# A nanobody against a bacterial DUF2442 protein

A histidine, able both to hydrogen-bond and to offer a flat ring for contact, sat on a helix in the binding site of this bacterial DUF2442 domain-containing protein. Beside it ran a strand with exposed backbone and acidic side chains.

Target sequence: MKLQRFQNTGFTFSLLFADGKTILADLQPLIGAHISEQDLASARIDPDWGCLEFCNGAVDIDPVTLYRYAANRNEAYPPIHR

Starting nanobody: EVQLVESGGGLVQPGGSLRLSCAASGFTDIFYTIAWFRQAPGKEREGVSGIDTDTNIRYYADSVKGRFTISSDNAKNTVYLQMNSLRPEDTAVYYCARLRGPITATLGVSDAEYWGKGTLVTVSS

Predicted structure:
């Protein structure tokens, strides 16, 4: 599953995946410990692998992981042990 | 006892591939972060790649991005580093390490709290 397009305001992302679904998700529980609020401006998609990445590609998120997280946003998905 | 055991090192030609394994044991924490470092002769040990075993959020140094892929198999407590398109400058002893904190945009030796003994990778024609 590849990420095709995104838009964000802070940690809130609108994510368009290769299956045509657009999912609105708060990514702070997933990525907030890994990247700073300043680093959010560096968000981009790797065109070859379709992963969401930050900091010129230094940090990335597997698109299957991202899709699974975003798709389960309305469940009691563990609060990633925060 | 906490242990990190690397394997998969060896001699390979430029352009070749190797897969390193880091087998972890003795950890009591539910979540942990594993990273690979390397040290070439006469150089400082440097961060290569890392992965958060809970979220699969990953780090790659600029010099390896696009060539190396890190992954985890949590059922086996093993982290893999797939190294493709190897170059002579990738020659180093590769160390597996457990980090004190989460993956961030930088990876330095001070981030590591436990170290493996290392595995030698030689890239030579």
């Amino acid at each position: 599953m590849k990420l095709q397009r995104f838009q964000n305001t802070g940690f809130t992302f609108s994510l368009l995946f290769a299956d045509g679904k657009t999912i609105l998700a708060d990514l702070q529980p997933l990525i907030g410990a890994h990247i700073s609020e300043q680093d959010l401006a560096s968000a981009r998609i790797d065109p070859d692998w379709g992963c969401l990445e930050f900091c010129n590609g230094a940090v990335d998120i597997d698109p299957v992981t991202l899709y699974r997280y975003a798709a389960n946003r309305n469940e009691a998905y563990p609060p990633i042990h925060r | 006892e906490v242990q990190l055991v690397e394997s998969g090192g060896g001699l390979v030609q430029p352009g070749g591939s190797l897969r390193l394994s880091c087998a972890a044991s003795g950890f009591t924490d539910i979540f942990y972060t594993i990273a690979w470092f390397r040290q070439a002769p006469g150089k400082e040990r440097e961060g290569v790649s890392g992965i958060d075993t809970d979220t699969n959020i990953r780090y790659y140094a600029d010099s390896v991005k696009g060539r190396f892929t890190i992954s985890s198999d949590n059922a086996k407590n093993t982290v893999y580093l797939q190294m493709n398109s190897l170059r002579p400058e990738d020659t180093a002893v590769y160390y597996c390490a457990r980090l004190r904190g989460p993956i961030t945009a930088t990876l330095g030796v001070s981030d590591a709290e436990y170290w493996g003994k290392g595995t030698l990778v030689t890239v030579s024609s």

All structures and outcomes here were computed, and none was verified in the laboratory. Numbering is sequential along each chain, with no antibody scheme applied.

At the start, the binder's Arg58 and Tyr60 paired backbone to backbone with the target strand at Asp60 and Ala58. The binder's CDR2 and CDR3 loops both reached that histidine, His34. Each variant was made from the best design so far, called the parent, and every swap was in the binder.

## Between the helix and the strand

The first variant changed isoleucine 57 to valine and tyrosine 59 to threonine, and came out far behind in the prediction. In the parent, Ile57 lay against the target's Leu30, Ile31 and His34, and Tyr59 against its Ala58. The variant could not be placed reliably, perhaps because both swaps removed contact surface.

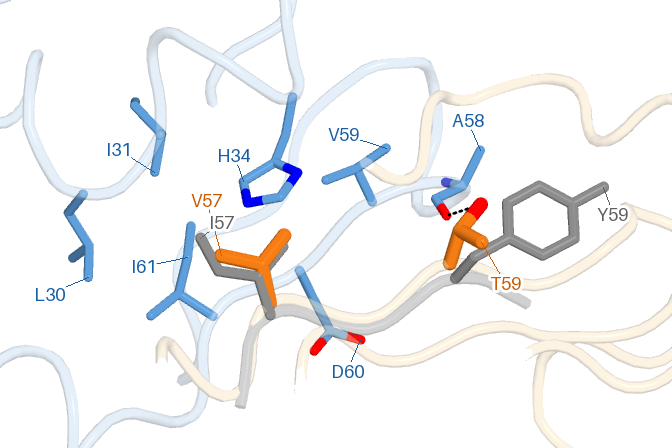
Isoleucine 57 to valine and tyrosine 59 to threonine, with old side chains gray, new ones orange, and target residues including Leu30, His34 and Ala58 blue. In every panel, a dashed line is a polar contact in that particular model; the description keeps to bonds found in a majority of the models.

Swapping threonine 104 to asparagine made the modelled interaction weaker. Threonine had grazed the target's Ala33, His34 and Val59, and asparagine grazed only the latter two, while the binder's Asn56 gained contact with target Thr65. These small shifts did not clearly explain the loss.

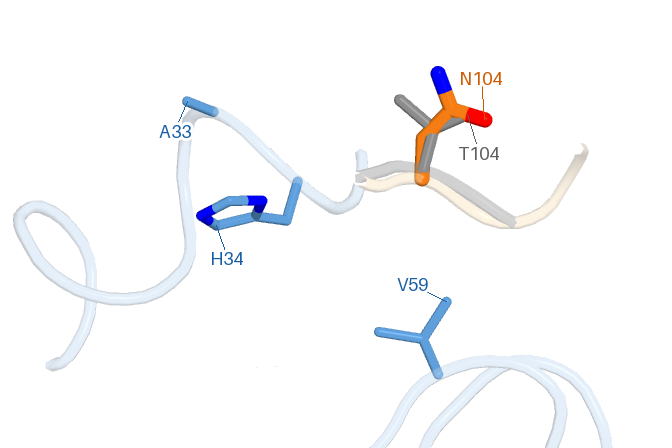
Threonine 104 to asparagine, beside target Ala33, His34 and Val59.

A variant taking isoleucine 57 to glutamine and arginine 58 to lysine was far inferior by the score. Arg58 had touched the target's Asp60 and Asp62, forming a salt bridge with Asp60. Lysine kept the charge, while glutamine brought a polar group to a largely hydrophobic spot. No dependable arrangement emerged, and either swap could have been responsible.

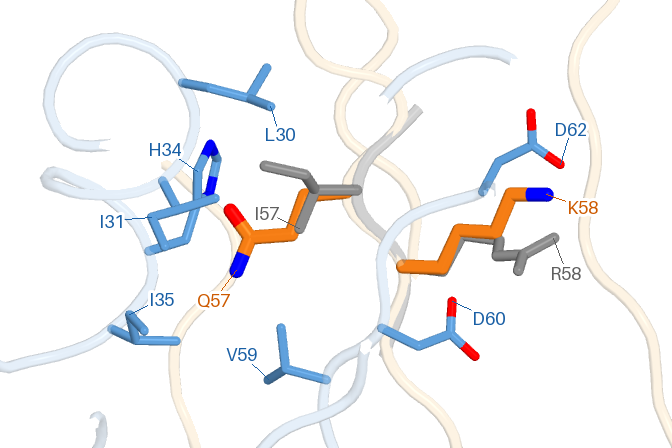
Isoleucine 57 to glutamine and arginine 58 to lysine, laid onto the parent's pose near target Leu30, His34 and Asp60.

With aspartate 52 to glutamate and arginine 58 to asparagine, the design fell far behind in the prediction. The binder's Asp52 had rested against target His34, and the variant's position was uncertain. Losing arginine's charge beside the acidic strand was a plausible cause.

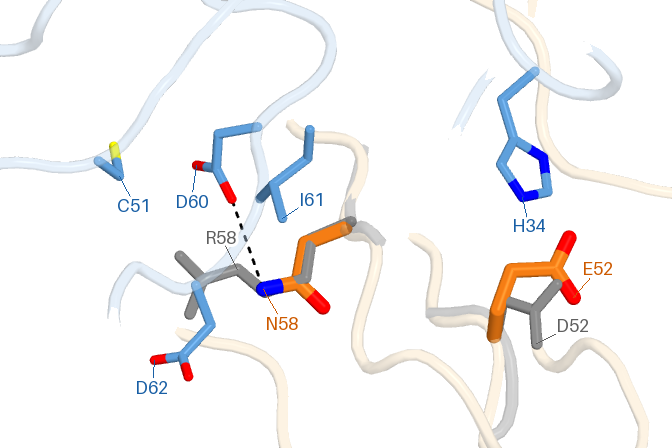
Aspartate 52 to glutamate and arginine 58 to asparagine, with target His34, Asp60 and Asp62.

Changing asparagine 56 to tryptophan and arginine 58 to isoleucine left the modelled interaction much weaker. Asn56 had only brushed the target's Asp60, Asp62 and Thr65. Tryptophan added bulk there and isoleucine could form no salt bridge, but without a trustworthy complex their roles stayed unclear.

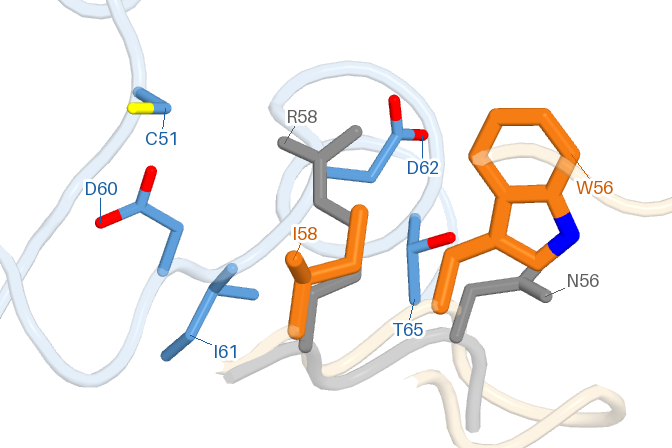
Asparagine 56 to tryptophan and arginine 58 to isoleucine, near target Asp60, Asp62 and Thr65.

Isoleucine 103 to arginine, made alone, was far inferior by the score. Ile103 had hydrogen-bonded through its backbone to target His34. Arginine could in principle do the same, yet the variant found no convincing fit, suggesting that a long, charged side chain did not suit this part of CDR3.

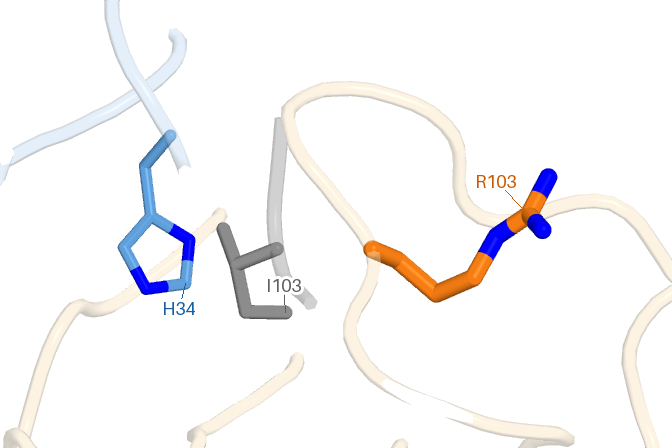
Isoleucine 103 to arginine, next to target His34.

## CDR2 and the target's tail

Next came threonine 55 to lysine with asparagine 56 to tyrosine, which came out ahead in the prediction and became the parent. Lys55 kept threonine's contact with target Leu30 and added hydrogen bonds to the target's His34 and, through its own backbone, Thr65. Tyr56 lay against target Asp62 and paired with its backbone. These gains apparently outweighed the contacts lost between binder Asp52 and target His34, and between binder Ile57 and target Leu30 and Ile31. Neither swap could be credited alone.

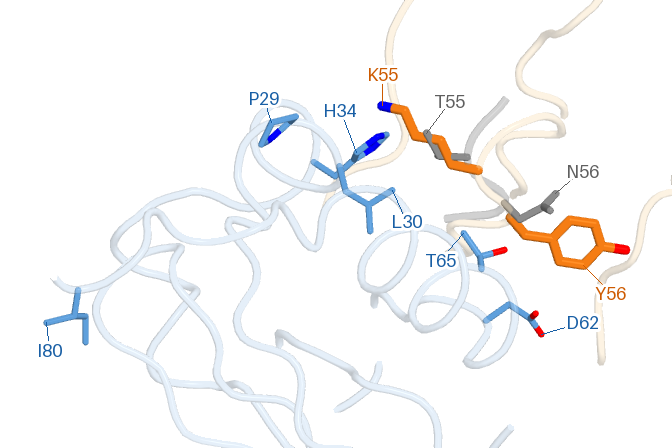
Threonine 55 to lysine and asparagine 56 to tyrosine, with target Leu30, His34, Asp62 and Thr65.

The swaps lysine 55 to phenylalanine and proline 102 to leucine made the modelled interaction much weaker. Phe55 touched the target's Leu30 and its tail at Tyr77, Pro78 and Pro79, but lysine's hydrogen bonds vanished, as did the hold of binder Tyr56 on target Asp62. Leu102 met target His34 where proline had met Ala33. Extra hydrophobic contact seemed a poor trade for those bonds.

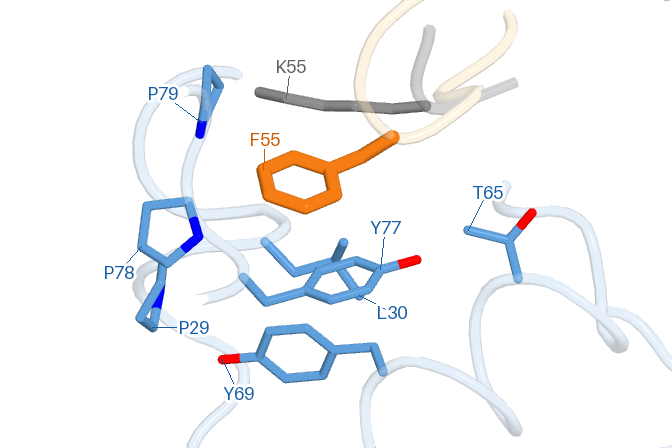
Lysine 55 to phenylalanine, among target Leu30, Tyr77, Pro78 and Pro79.

Tyrosine 56 to aspartate, paired with tyrosine 59 to tryptophan, landed far behind in the prediction. Trp59 preserved the contact with target Ala58, but Asp56 lost the backbone pairing and put a negative charge near target Asp62. The binder's Lys55 also lost its hydrogen bonds, and its Ile57 lost a contact with target Ile61. Repulsion may have displaced this stretch of the loop.

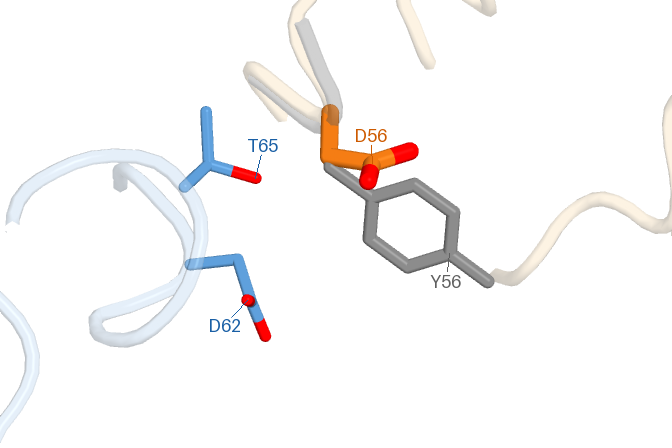
Tyrosine 56 to aspartate, near target Asp62 and Thr65.

Changing aspartate 54 to leucine made the modelled interaction stronger, and the swap was carried forward. Aspartate had had no consistent partner, whereas leucine settled against the target's Tyr77 and Ile80. The gain probably came from adding hydrophobic contact with the tail while leaving the neighbouring hydrogen bonds intact.

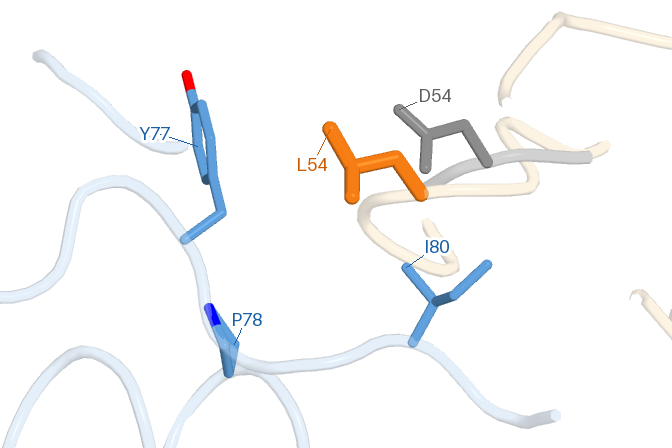
Aspartate 54 to leucine, with target Tyr77, Pro78 and Ile80.

A variant combining isoleucine 30 to tryptophan with arginine 58 to lysine was inferior by the score. Trp30 lay against the target's Ile80 and Arg82, where isoleucine had only skimmed Arg82. Lys58 kept the backbone pairing but lost the close contacts and salt bridges that arginine by then made with both target Asp60 and Asp62. Arginine's broad, forked tip may have spanned the two acids in a way lysine could not.

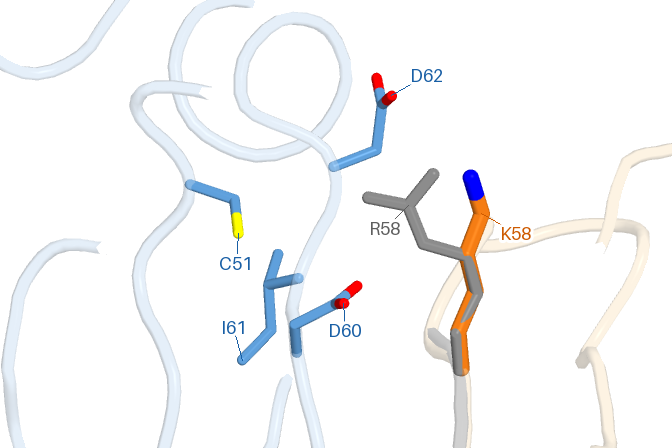
Arginine 58 to lysine, facing target Asp60 and Asp62.

## The strand edge and the surrounding loops

Tyrosine 56 to proline put the design far behind in the prediction. Tyr56 had paired with the backbone of target Asp62, and the variant had no reliable docking position. Proline lacks a backbone amide hydrogen and restricts the chain's shape, either of which could have broken that pairing.

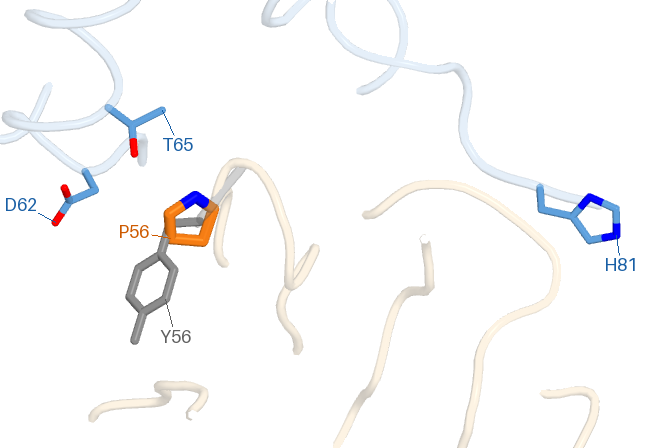
Tyrosine 56 to proline, near target Asp62, Thr65 and His81.

After tyrosine 56 to methionine and arginine 58 to proline, the modelled interaction was much weaker. Both original residues had bonded to the target's backbone, at Asp62 and Asp60 respectively, and the new complex was poorly defined. Proline was the likelier culprit, since it removed a charge and a backbone hydrogen-bond donor together.

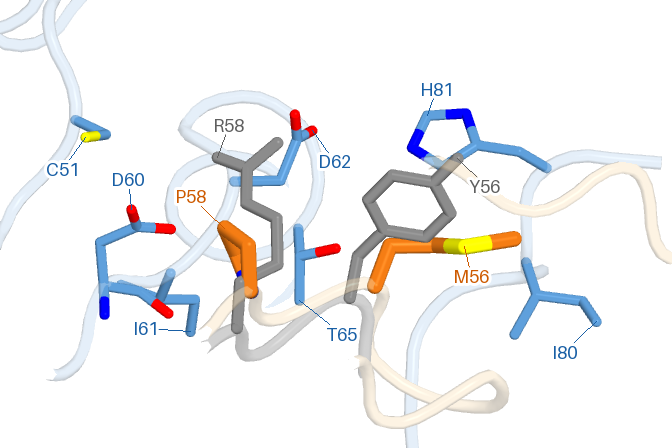
Tyrosine 56 to methionine and arginine 58 to proline, laid onto the parent's pose by target Asp60 and Asp62.

Arginine 58 to asparagine with isoleucine 103 to leucine proved far inferior by the score. The original residues had held the target's acidic pair and His34, respectively, and the variant could not be positioned with any certainty. Lost salt bridges offered one explanation, though leucine may have contributed.

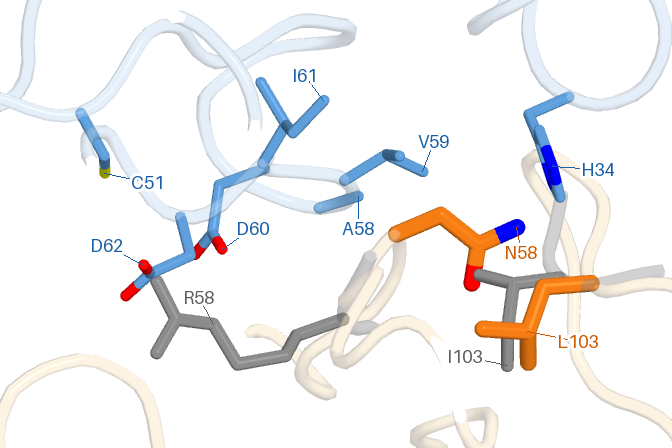
Arginine 58 to asparagine and isoleucine 103 to leucine, laid onto the parent's pose with target His34, Asp60 and Asp62.

In CDR1, phenylalanine 31 to leucine came out about level in the prediction, and the parent was kept. Phenylalanine had touched target Ile80, while leucine made no lasting contact, so that interaction seemed to contribute little.

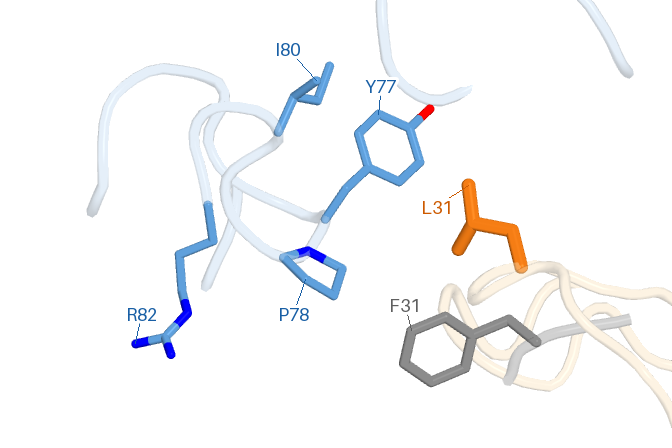
Phenylalanine 31 to leucine, near target Tyr77, Ile80 and Arg82.

The variant with tyrosine 56 to phenylalanine and alanine 105 to proline was superior by the score and became the parent. Phe56 kept tyrosine's contact and backbone bond with target Asp62, suggesting that the hydroxyl was dispensable. Pro105 retained alanine's contact with target Cys55 and also reached target Val59, as the binder's Ile103 now did. A snugger CDR3 may have explained the gain, although neither swap was tested alone.

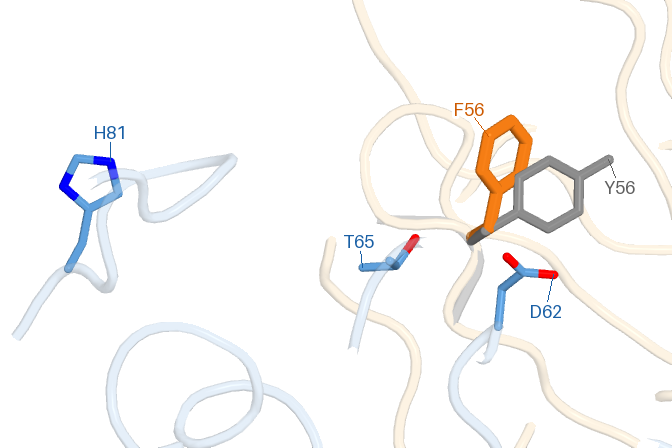
Tyrosine 56 to phenylalanine, beside target Asp62 and Thr65.

Swapping isoleucine 57 to lysine made the modelled interaction much weaker. Ile57 had nestled against the target's His34 and Ile61, and with lysine no credible placement remained. Burying a charge there was probably costly.

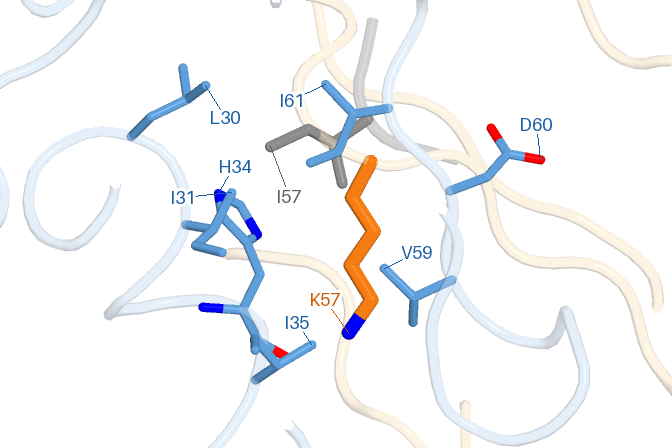
Isoleucine 57 to lysine, laid onto the parent's pose near target His34 and Ile61.

Isoleucine 103 to leucine, together with proline 105 to glycine, fell far behind in the prediction. Both parent residues had touched target Val59, with Ile103 also bonding to target His34 and Pro105 meeting target Cys55. The variant's orientation was unresolved, possibly because altered branching and a more flexible backbone loosened CDR3.

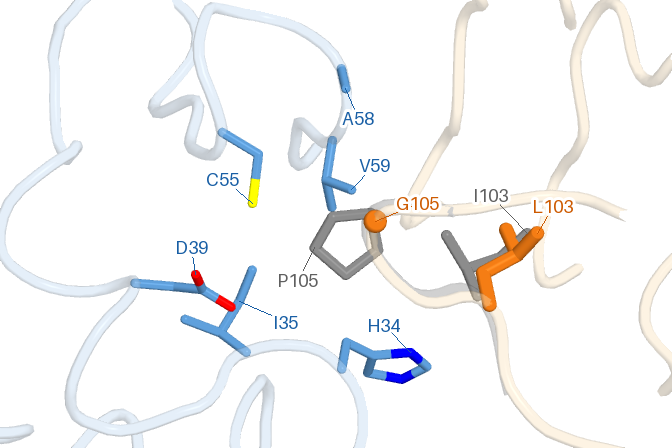
Isoleucine 103 to leucine and proline 105 to glycine, with target His34, Cys55 and Val59.

## The whole interface

The best design carried four net swaps: aspartate 54 to leucine, threonine 55 to lysine, asparagine 56 to phenylalanine and alanine 105 to proline. It came out far ahead of the start in the prediction, with a confidently modelled interface.

Final nanobody: EVQLVESGGGLVQPGGSLRLSCAASGFTDIFYTIAWFRQAPGKEREGVSGIDTLKFIRYYADSVKGRFTISSDNAKNTVYLQMNSLRPEDTAVYYCARLRGPITPTLGVSDAEYWGKGTLVTVSS

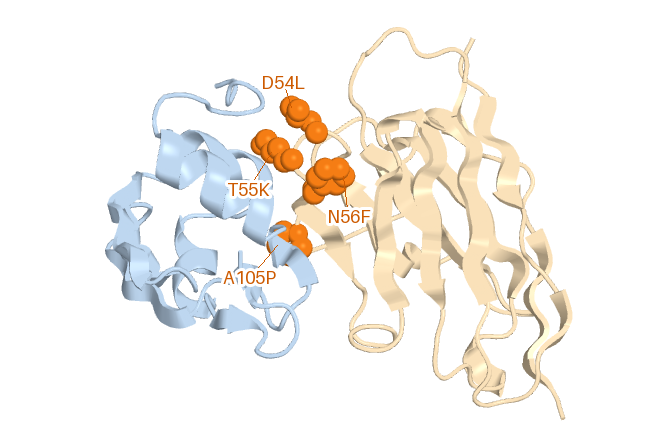
The final complex, with the target pale blue, the binder pale orange and side chains that differ from the start as orange spheres.

The predictions favored a binder whose backbone at positions 56, 58 and 60 paired with the target's Asp62, Asp60 and Ala58. Along that stretch, they favored an aromatic ring at binder position 56, isoleucine at 57 and arginine at 58 for the acidic pair. Every variant lacking Arg58 fell behind, though each also carried another swap. The binder's Lys65, never varied, added salt bridges to target Glu53 and Asp60.

Around this core, the preferred binder had hydrophobic Leu54 against target Tyr77, hydrogen-bonding Lys55 at target His34, and Ile103 and Pro105 over target Val59. The predictions argued against proline in the paired stretch, an acid facing target Asp62, a positive charge at binder position 57 or 103, and extra bulk gained at the cost of hydrogen bonds or salt bridges.